How can a nanobody grip a surface that mixes charged side chains, exposed backbone and hydrophobic patches? Polar groups give up water on binding and need partners in return, while nonpolar groups need a close fit. The site here, on D-ribose pyranase from Vibrionaceae, spreads these demands over loops, helices and a strand.

Target: MLKHIDPLLNAELLFALQNMGHGDRLAIVDANFPARSHAQFCHISLPGVNASQVLSSVLKHFPLDAFTETPMWIMAEDGSAQPTDAASDFFEVKRNSEEAKYSTELMDRQEFYTATRGCQLVISTNDMRPYACMILQKGVIFD

Starting nanobody: EVQLVESGGGVVQPGGSLRLSCVASRIDIKYNQMAWYRQTPGNQRDWLATIAASGRTKYADSVKGRFTVSRDNAKNTVYLQMNSLRPEDTALYYCRDYDWDYWGQGTLVTVSS

Every structure and outcome below comes from computer prediction, and nothing is measured. Numbering is sequential along each chain, without an antibody scheme. All replacements are in the nanobody, and each mutant is compared with the baseline, the best design so far.

What happens on changing tyrosine 31 to arginine in CDR1?

Result: The modelled interaction gets stronger, and this becomes the baseline. Tyrosine lies against the target's Lys101. Arginine instead rests on the target's Ser103, keeping the backbone hydrogen bond there. Nanobody Thr50 also gains a hydrogen bond to the target's Ala81 backbone, so the benefit may be partly indirect.

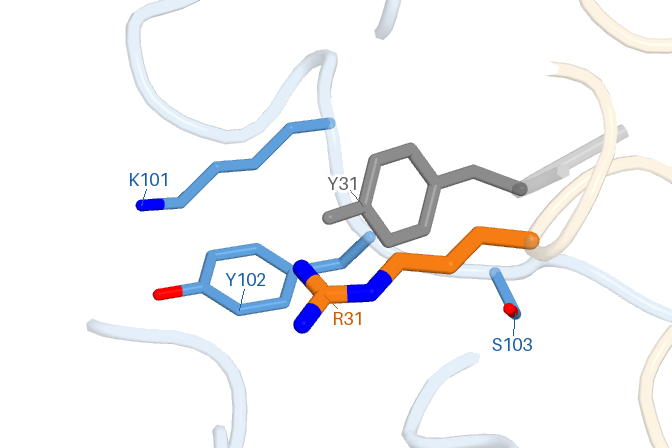
Tyrosine 31 to arginine beside Lys101, Tyr102 and Ser103, with the old side chain gray, the new one orange and target residues blue. In every panel, a dashed line is a polar contact in that particular model; the discussion ignores those that don't recur across predictions.

What follows from alanine 52 to threonine, serine 54 to threonine and lysine 58 to tyrosine, all in CDR2?

Result: This mutant is expected to be a stronger binder, and all three replacements are kept. Both threonines hydrogen-bond to and press against the target's strand residue Glu105, which previously had only alanine's packing and a glancing contact from serine. Threonine suits a partly covered carboxylate, offering a hydroxyl beside a methyl group. Tyr58 trades lysine's salt bridge with the target's Asp108 for a hydrogen bond. Individual contributions cannot be separated here.

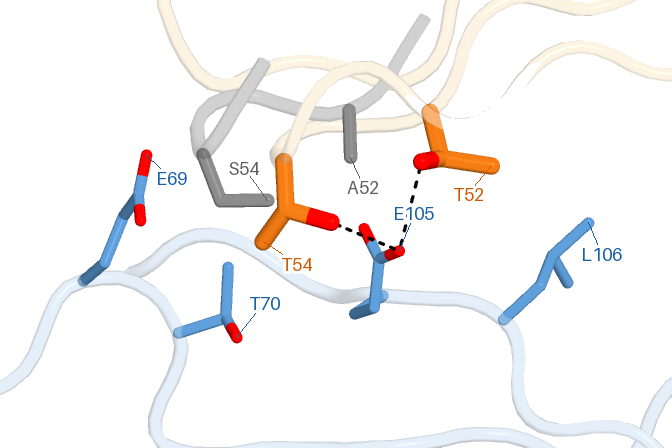
Serine 54 to threonine and alanine 52 to threonine, with target Glu69, Glu105 and Leu106.

What about threonine 54 to serine alone?

Result: The modelled interaction gets much weaker, so the baseline stands. Serine still hydrogen-bonds to the target's Glu105, but loses threonine's backbone bond to it and the packing against target Glu69 and Glu105. The methyl group probably helps seat the loop.

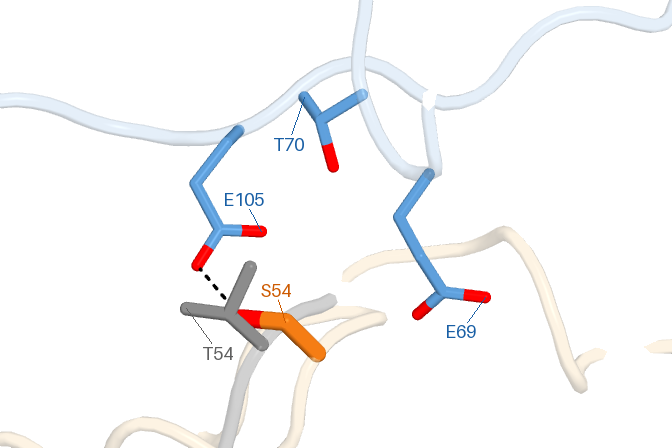
Threonine 54 to serine, with target Glu69, Thr70 and Glu105.

How does tyrosine 98 to phenylalanine, in CDR3, fare?

Result: The replacement is computed to be unfavorable and is dropped. The ring still meets the target's Ala81, Gln82, Pro83 and Phe91, but the hydrogen bond to the Ala81 backbone goes. A ring in this position may need its hydroxyl to sit comfortably against the loop.

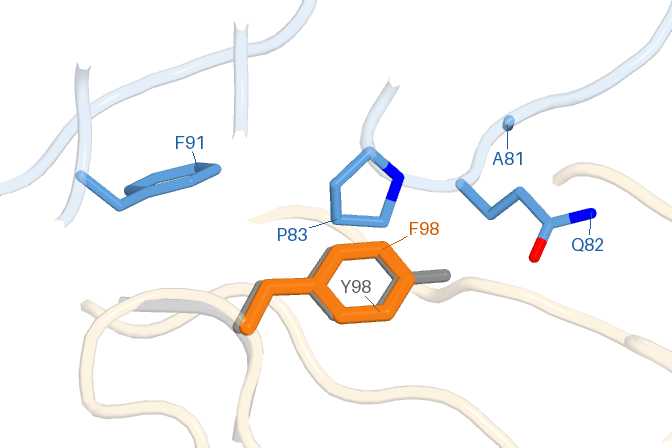
Tyrosine 98 to phenylalanine, with target Ala81, Gln82, Pro83 and Phe91.

What if CDR2 takes threonine 52 to serine, threonine 54 to serine and arginine 56 to lysine?

Result: A weaker binder is expected, and the baseline holds. Ser52 loses the hydrogen bond to the target's Glu105 and contact with its Leu106, while Ser54 keeps its hydrogen bonds but not its packing. Lysine, despite its charge, does not reproduce arginine's salt bridge to the target's Glu111.

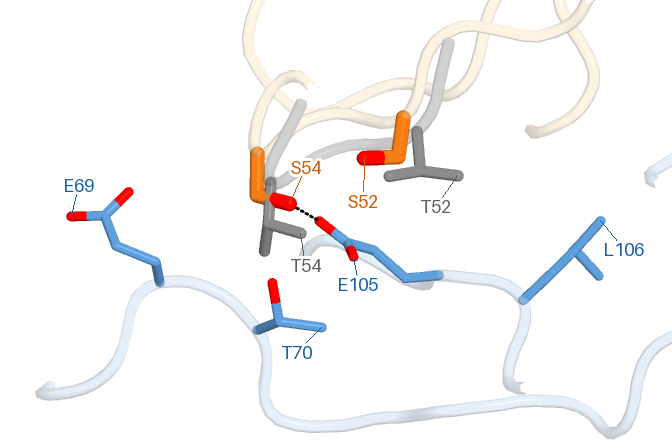
Threonine 54 to serine and threonine 52 to serine, with target Glu69, Glu105 and Leu106.

And threonine 52 to serine with tyrosine 58 to phenylalanine?

Result: The modelled interaction weakens, so neither is kept. Ser52 still bonds to the target's Glu105 but no longer reaches its Leu106. Phe58 stays on the target's Ala81, lacking a hydroxyl for its Asp108. Either loss could be responsible.

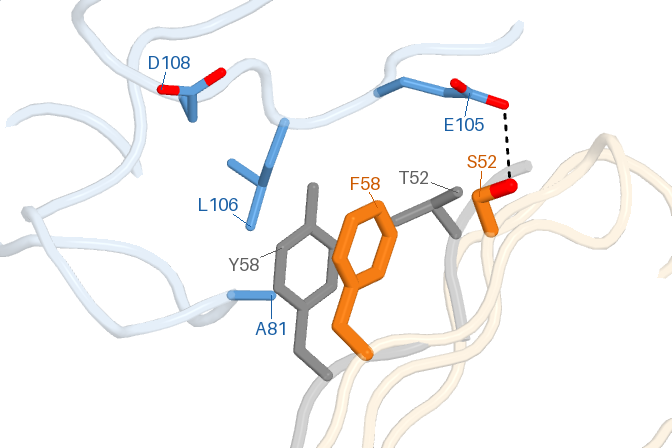
Threonine 52 to serine and tyrosine 58 to phenylalanine, with target Ala81, Glu105, Leu106 and Asp108.

What does tyrosine 98 to arginine do?

Result: Predicted binding is about the same, and tyrosine stays. Arginine leaves the target's Ala81 and Gln82 but still lies along Pro83 and Phe91, adding hydrogen bonds to target Ser88 and, through its backbone, Arg95. Gains and losses seem to cancel.

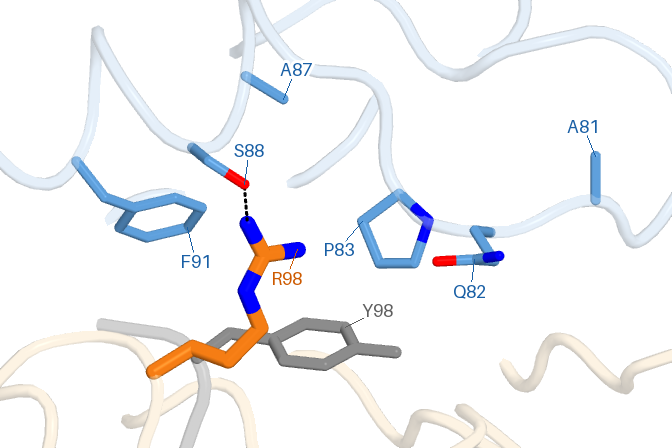
Tyrosine 98 to arginine, with target Ala81, Pro83, Ser88 and Phe91.

How about tyrosine 58 to tryptophan with, in CDR3, arginine 96 to phenylalanine and tyrosine 98 to lysine?

Result: The combination is computed to be unfavorable and is set aside. Trp58 covers more of the target but loses the hydrogen bond to its Asp108. Phe96 finds no lasting contact where arginine had little. Lys98 keeps the bond to the target's Ala81 but leaves its Phe91, plausibly uncovering useful hydrophobic surface.

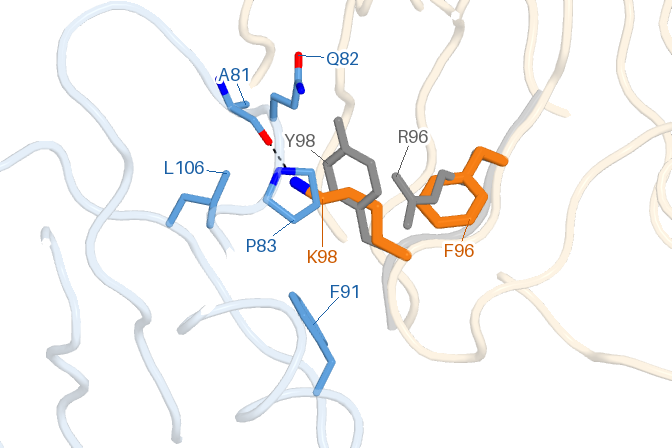
Tyrosine 98 to lysine and arginine 96 to phenylalanine, with target Ala81, Pro83 and Phe91.

What comes of glutamine 33 to phenylalanine in CDR1, with threonine 54 to glycine and arginine 96 to leucine?

Result: The mutant is expected to bind more weakly and is not adopted. Phe33 gives up glutamine's hydrogen bonds to the target's Thr104 and lies against its Phe91 and Leu106. Gly54 retains only the backbone bond to target Glu105, and Leu96 makes no stable contact. Losing Thr54 is a likely cost, which could mask any benefit at position 33.

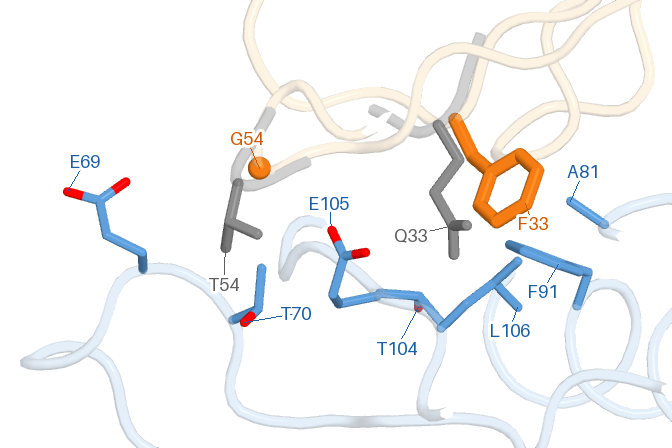
Glutamine 33 to phenylalanine and threonine 54 to glycine, with target Glu69, Phe91, Thr104, Glu105 and Leu106.

What happens with threonine 50 to leucine in CDR2, arginine 96 to tyrosine and tyrosine 98 to lysine?

Result: These replacements are computed to be highly unfavorable and are discarded. The prediction cannot place this mutant reliably, so its contacts cannot explain the drop. In the baseline, both Thr50 and Tyr98 hydrogen-bond to the target's Ala81 backbone, which leucine's side chain cannot do.

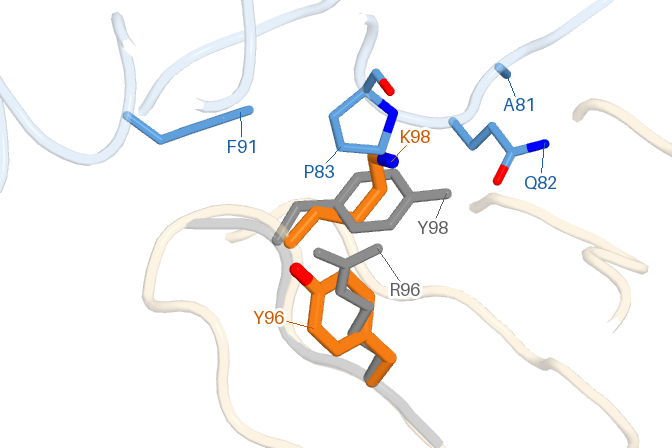
Tyrosine 98 to lysine and arginine 96 to tyrosine, overlaid on the baseline's pose, with target Ala81, Gln82, Pro83 and Phe91.

Does aspartate 101 to threonine, in CDR3, change anything?

Result: The modelled interaction gets weaker, and aspartate stays. Either residue only grazes the target's Arg95, and nanobody Gln33 loses a bond to the target's Thr104 backbone. The contacts explain little, though removing negative charge near an arginine may matter.

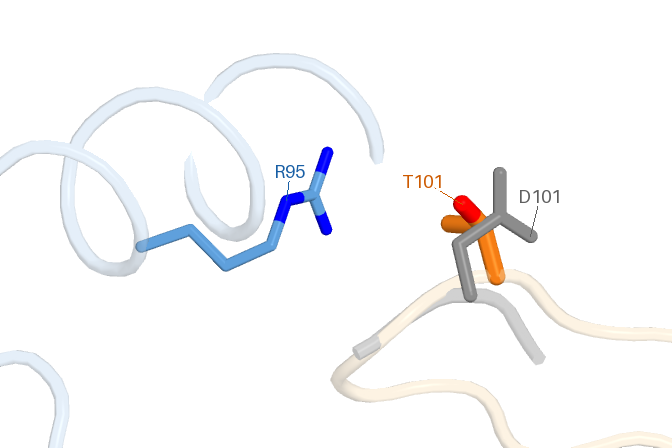
Aspartate 101 to threonine, with target Arg95.

How does tyrosine 98 to isoleucine compare?

Result: A stronger binder is expected, and it becomes the baseline. Isoleucine keeps only the packing on the target's Pro83 and Phe91, so tyrosine's bond to Ala81 is dispensable. Nanobody Tyr58 now also touches the target's Leu106. Since phenylalanine fared worse, a compact, branched shape probably matters more than hydrophobicity alone.

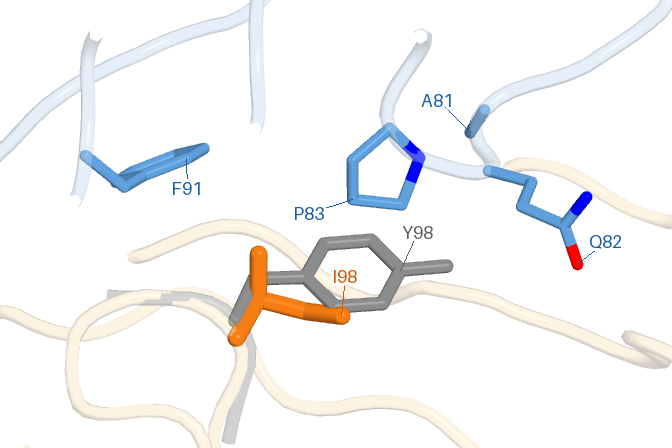
Tyrosine 98 to isoleucine, with target Ala81, Gln82, Pro83 and Phe91.

What about threonine 52 to alanine, tyrosine 58 to asparagine and isoleucine 98 to valine?

Result: Predicted binding falls sharply, leaving the baseline in place. No trustworthy arrangement of the complex emerges. Each replacement shrinks a side chain in contact with the target, at Glu105, at Ala81 and Leu106, and at Pro83 and Phe91 respectively, but none can be singled out.

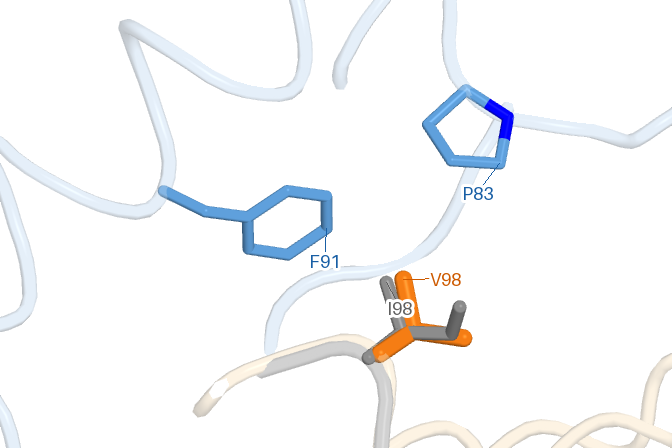
Isoleucine 98 to valine, with target Pro83 and Phe91.

What follows from glutamine 33 to isoleucine with alanine 53 to proline in CDR2?

Result: The pair is computed to be favorable and joins the baseline. Ile33 gives up the hydrogen bond to the target's Thr104 and bridges its hydrophobic Phe91 and Leu106. Pro53 rests on the target's Ser103, which alanine scarcely reached, and may stiffen the loop as neighboring Thr54 gains contact with target Glu105. Either replacement, or both, could account for the gain.

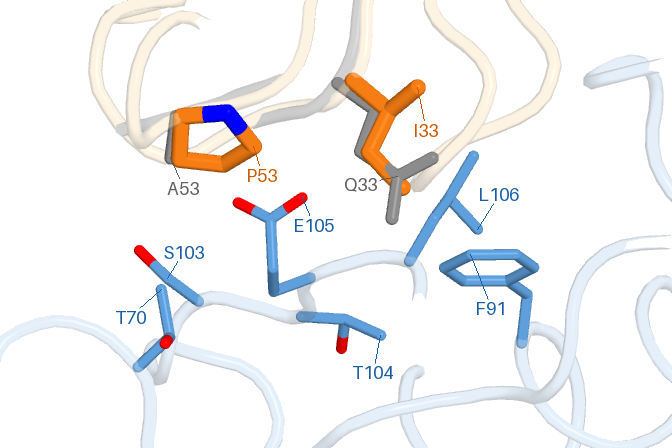
Glutamine 33 to isoleucine and alanine 53 to proline, with target Phe91, Ser103, Thr104 and Leu106.

And threonine 54 to serine with tyrosine 58 to leucine?

Result: The modelled interaction is weaker, and the baseline is retained. Ser54 again hydrogen-bonds to the target's Glu105 without threonine's packing. Leu58 touches the target's Ala81 but misses its Leu106, so both positions cover less surface.

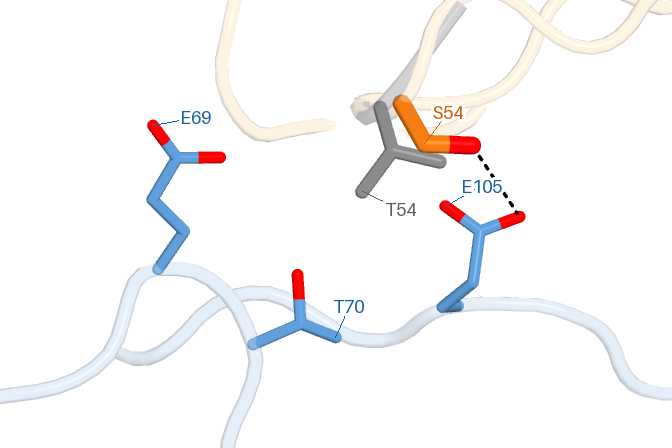
Threonine 54 to serine, with target Glu69, Thr70 and Glu105.

The best design carries Arg31, Ile33, Thr52, Pro53, Thr54, Tyr58 and Ile98. It is expected to be a much stronger binder than the start, and its interface is predicted with confidence.

Final nanobody: EVQLVESGGGVVQPGGSLRLSCVASRIDIKRNIMAWYRQTPGNQRDWLATITPTGRTYYADSVKGRFTVSRDNAKNTVYLQMNSLRPEDTALYYCRDIDWDYWGQGTLVTVSS

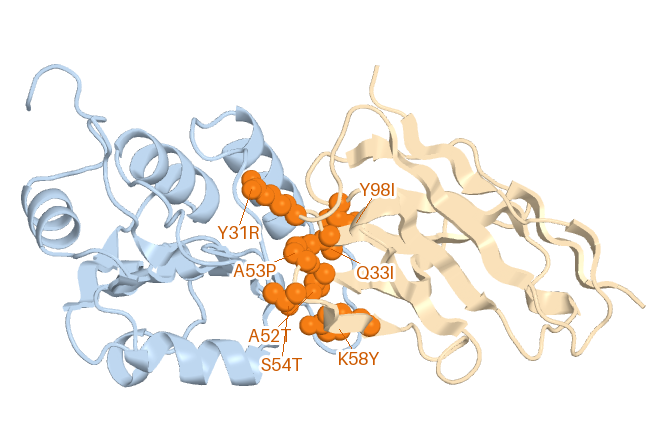
The final complex, with the target pale blue, the nanobody pale orange and side chains that differ from the start as orange spheres.

The predictions favor threonines at nanobody positions 52 and 54, supplying both hydrogen bonds and packing to the target's Glu105, with the clearest evidence at 54. They favor branched hydrophobic side chains at 98 and, less certainly, 33, covering the target's Pro83, Phe91 and Leu106. Arg31 and Pro53 meet the target's Ser103, while Thr50, Tyr58 and framework Trp47 hold its Ala81 loop. At the edges, nanobody Arg56 pairs with target Glu111 and nanobody Asp99 with target Lys94, while nanobody Trp100 lies against target Arg95.

The predictions discourage trimming the CDR2 threonines, phenylalanine at 98 and threonine at 101. Mutants that replace Tyr58 or Arg96 also fare worse, though those replacements always come with others.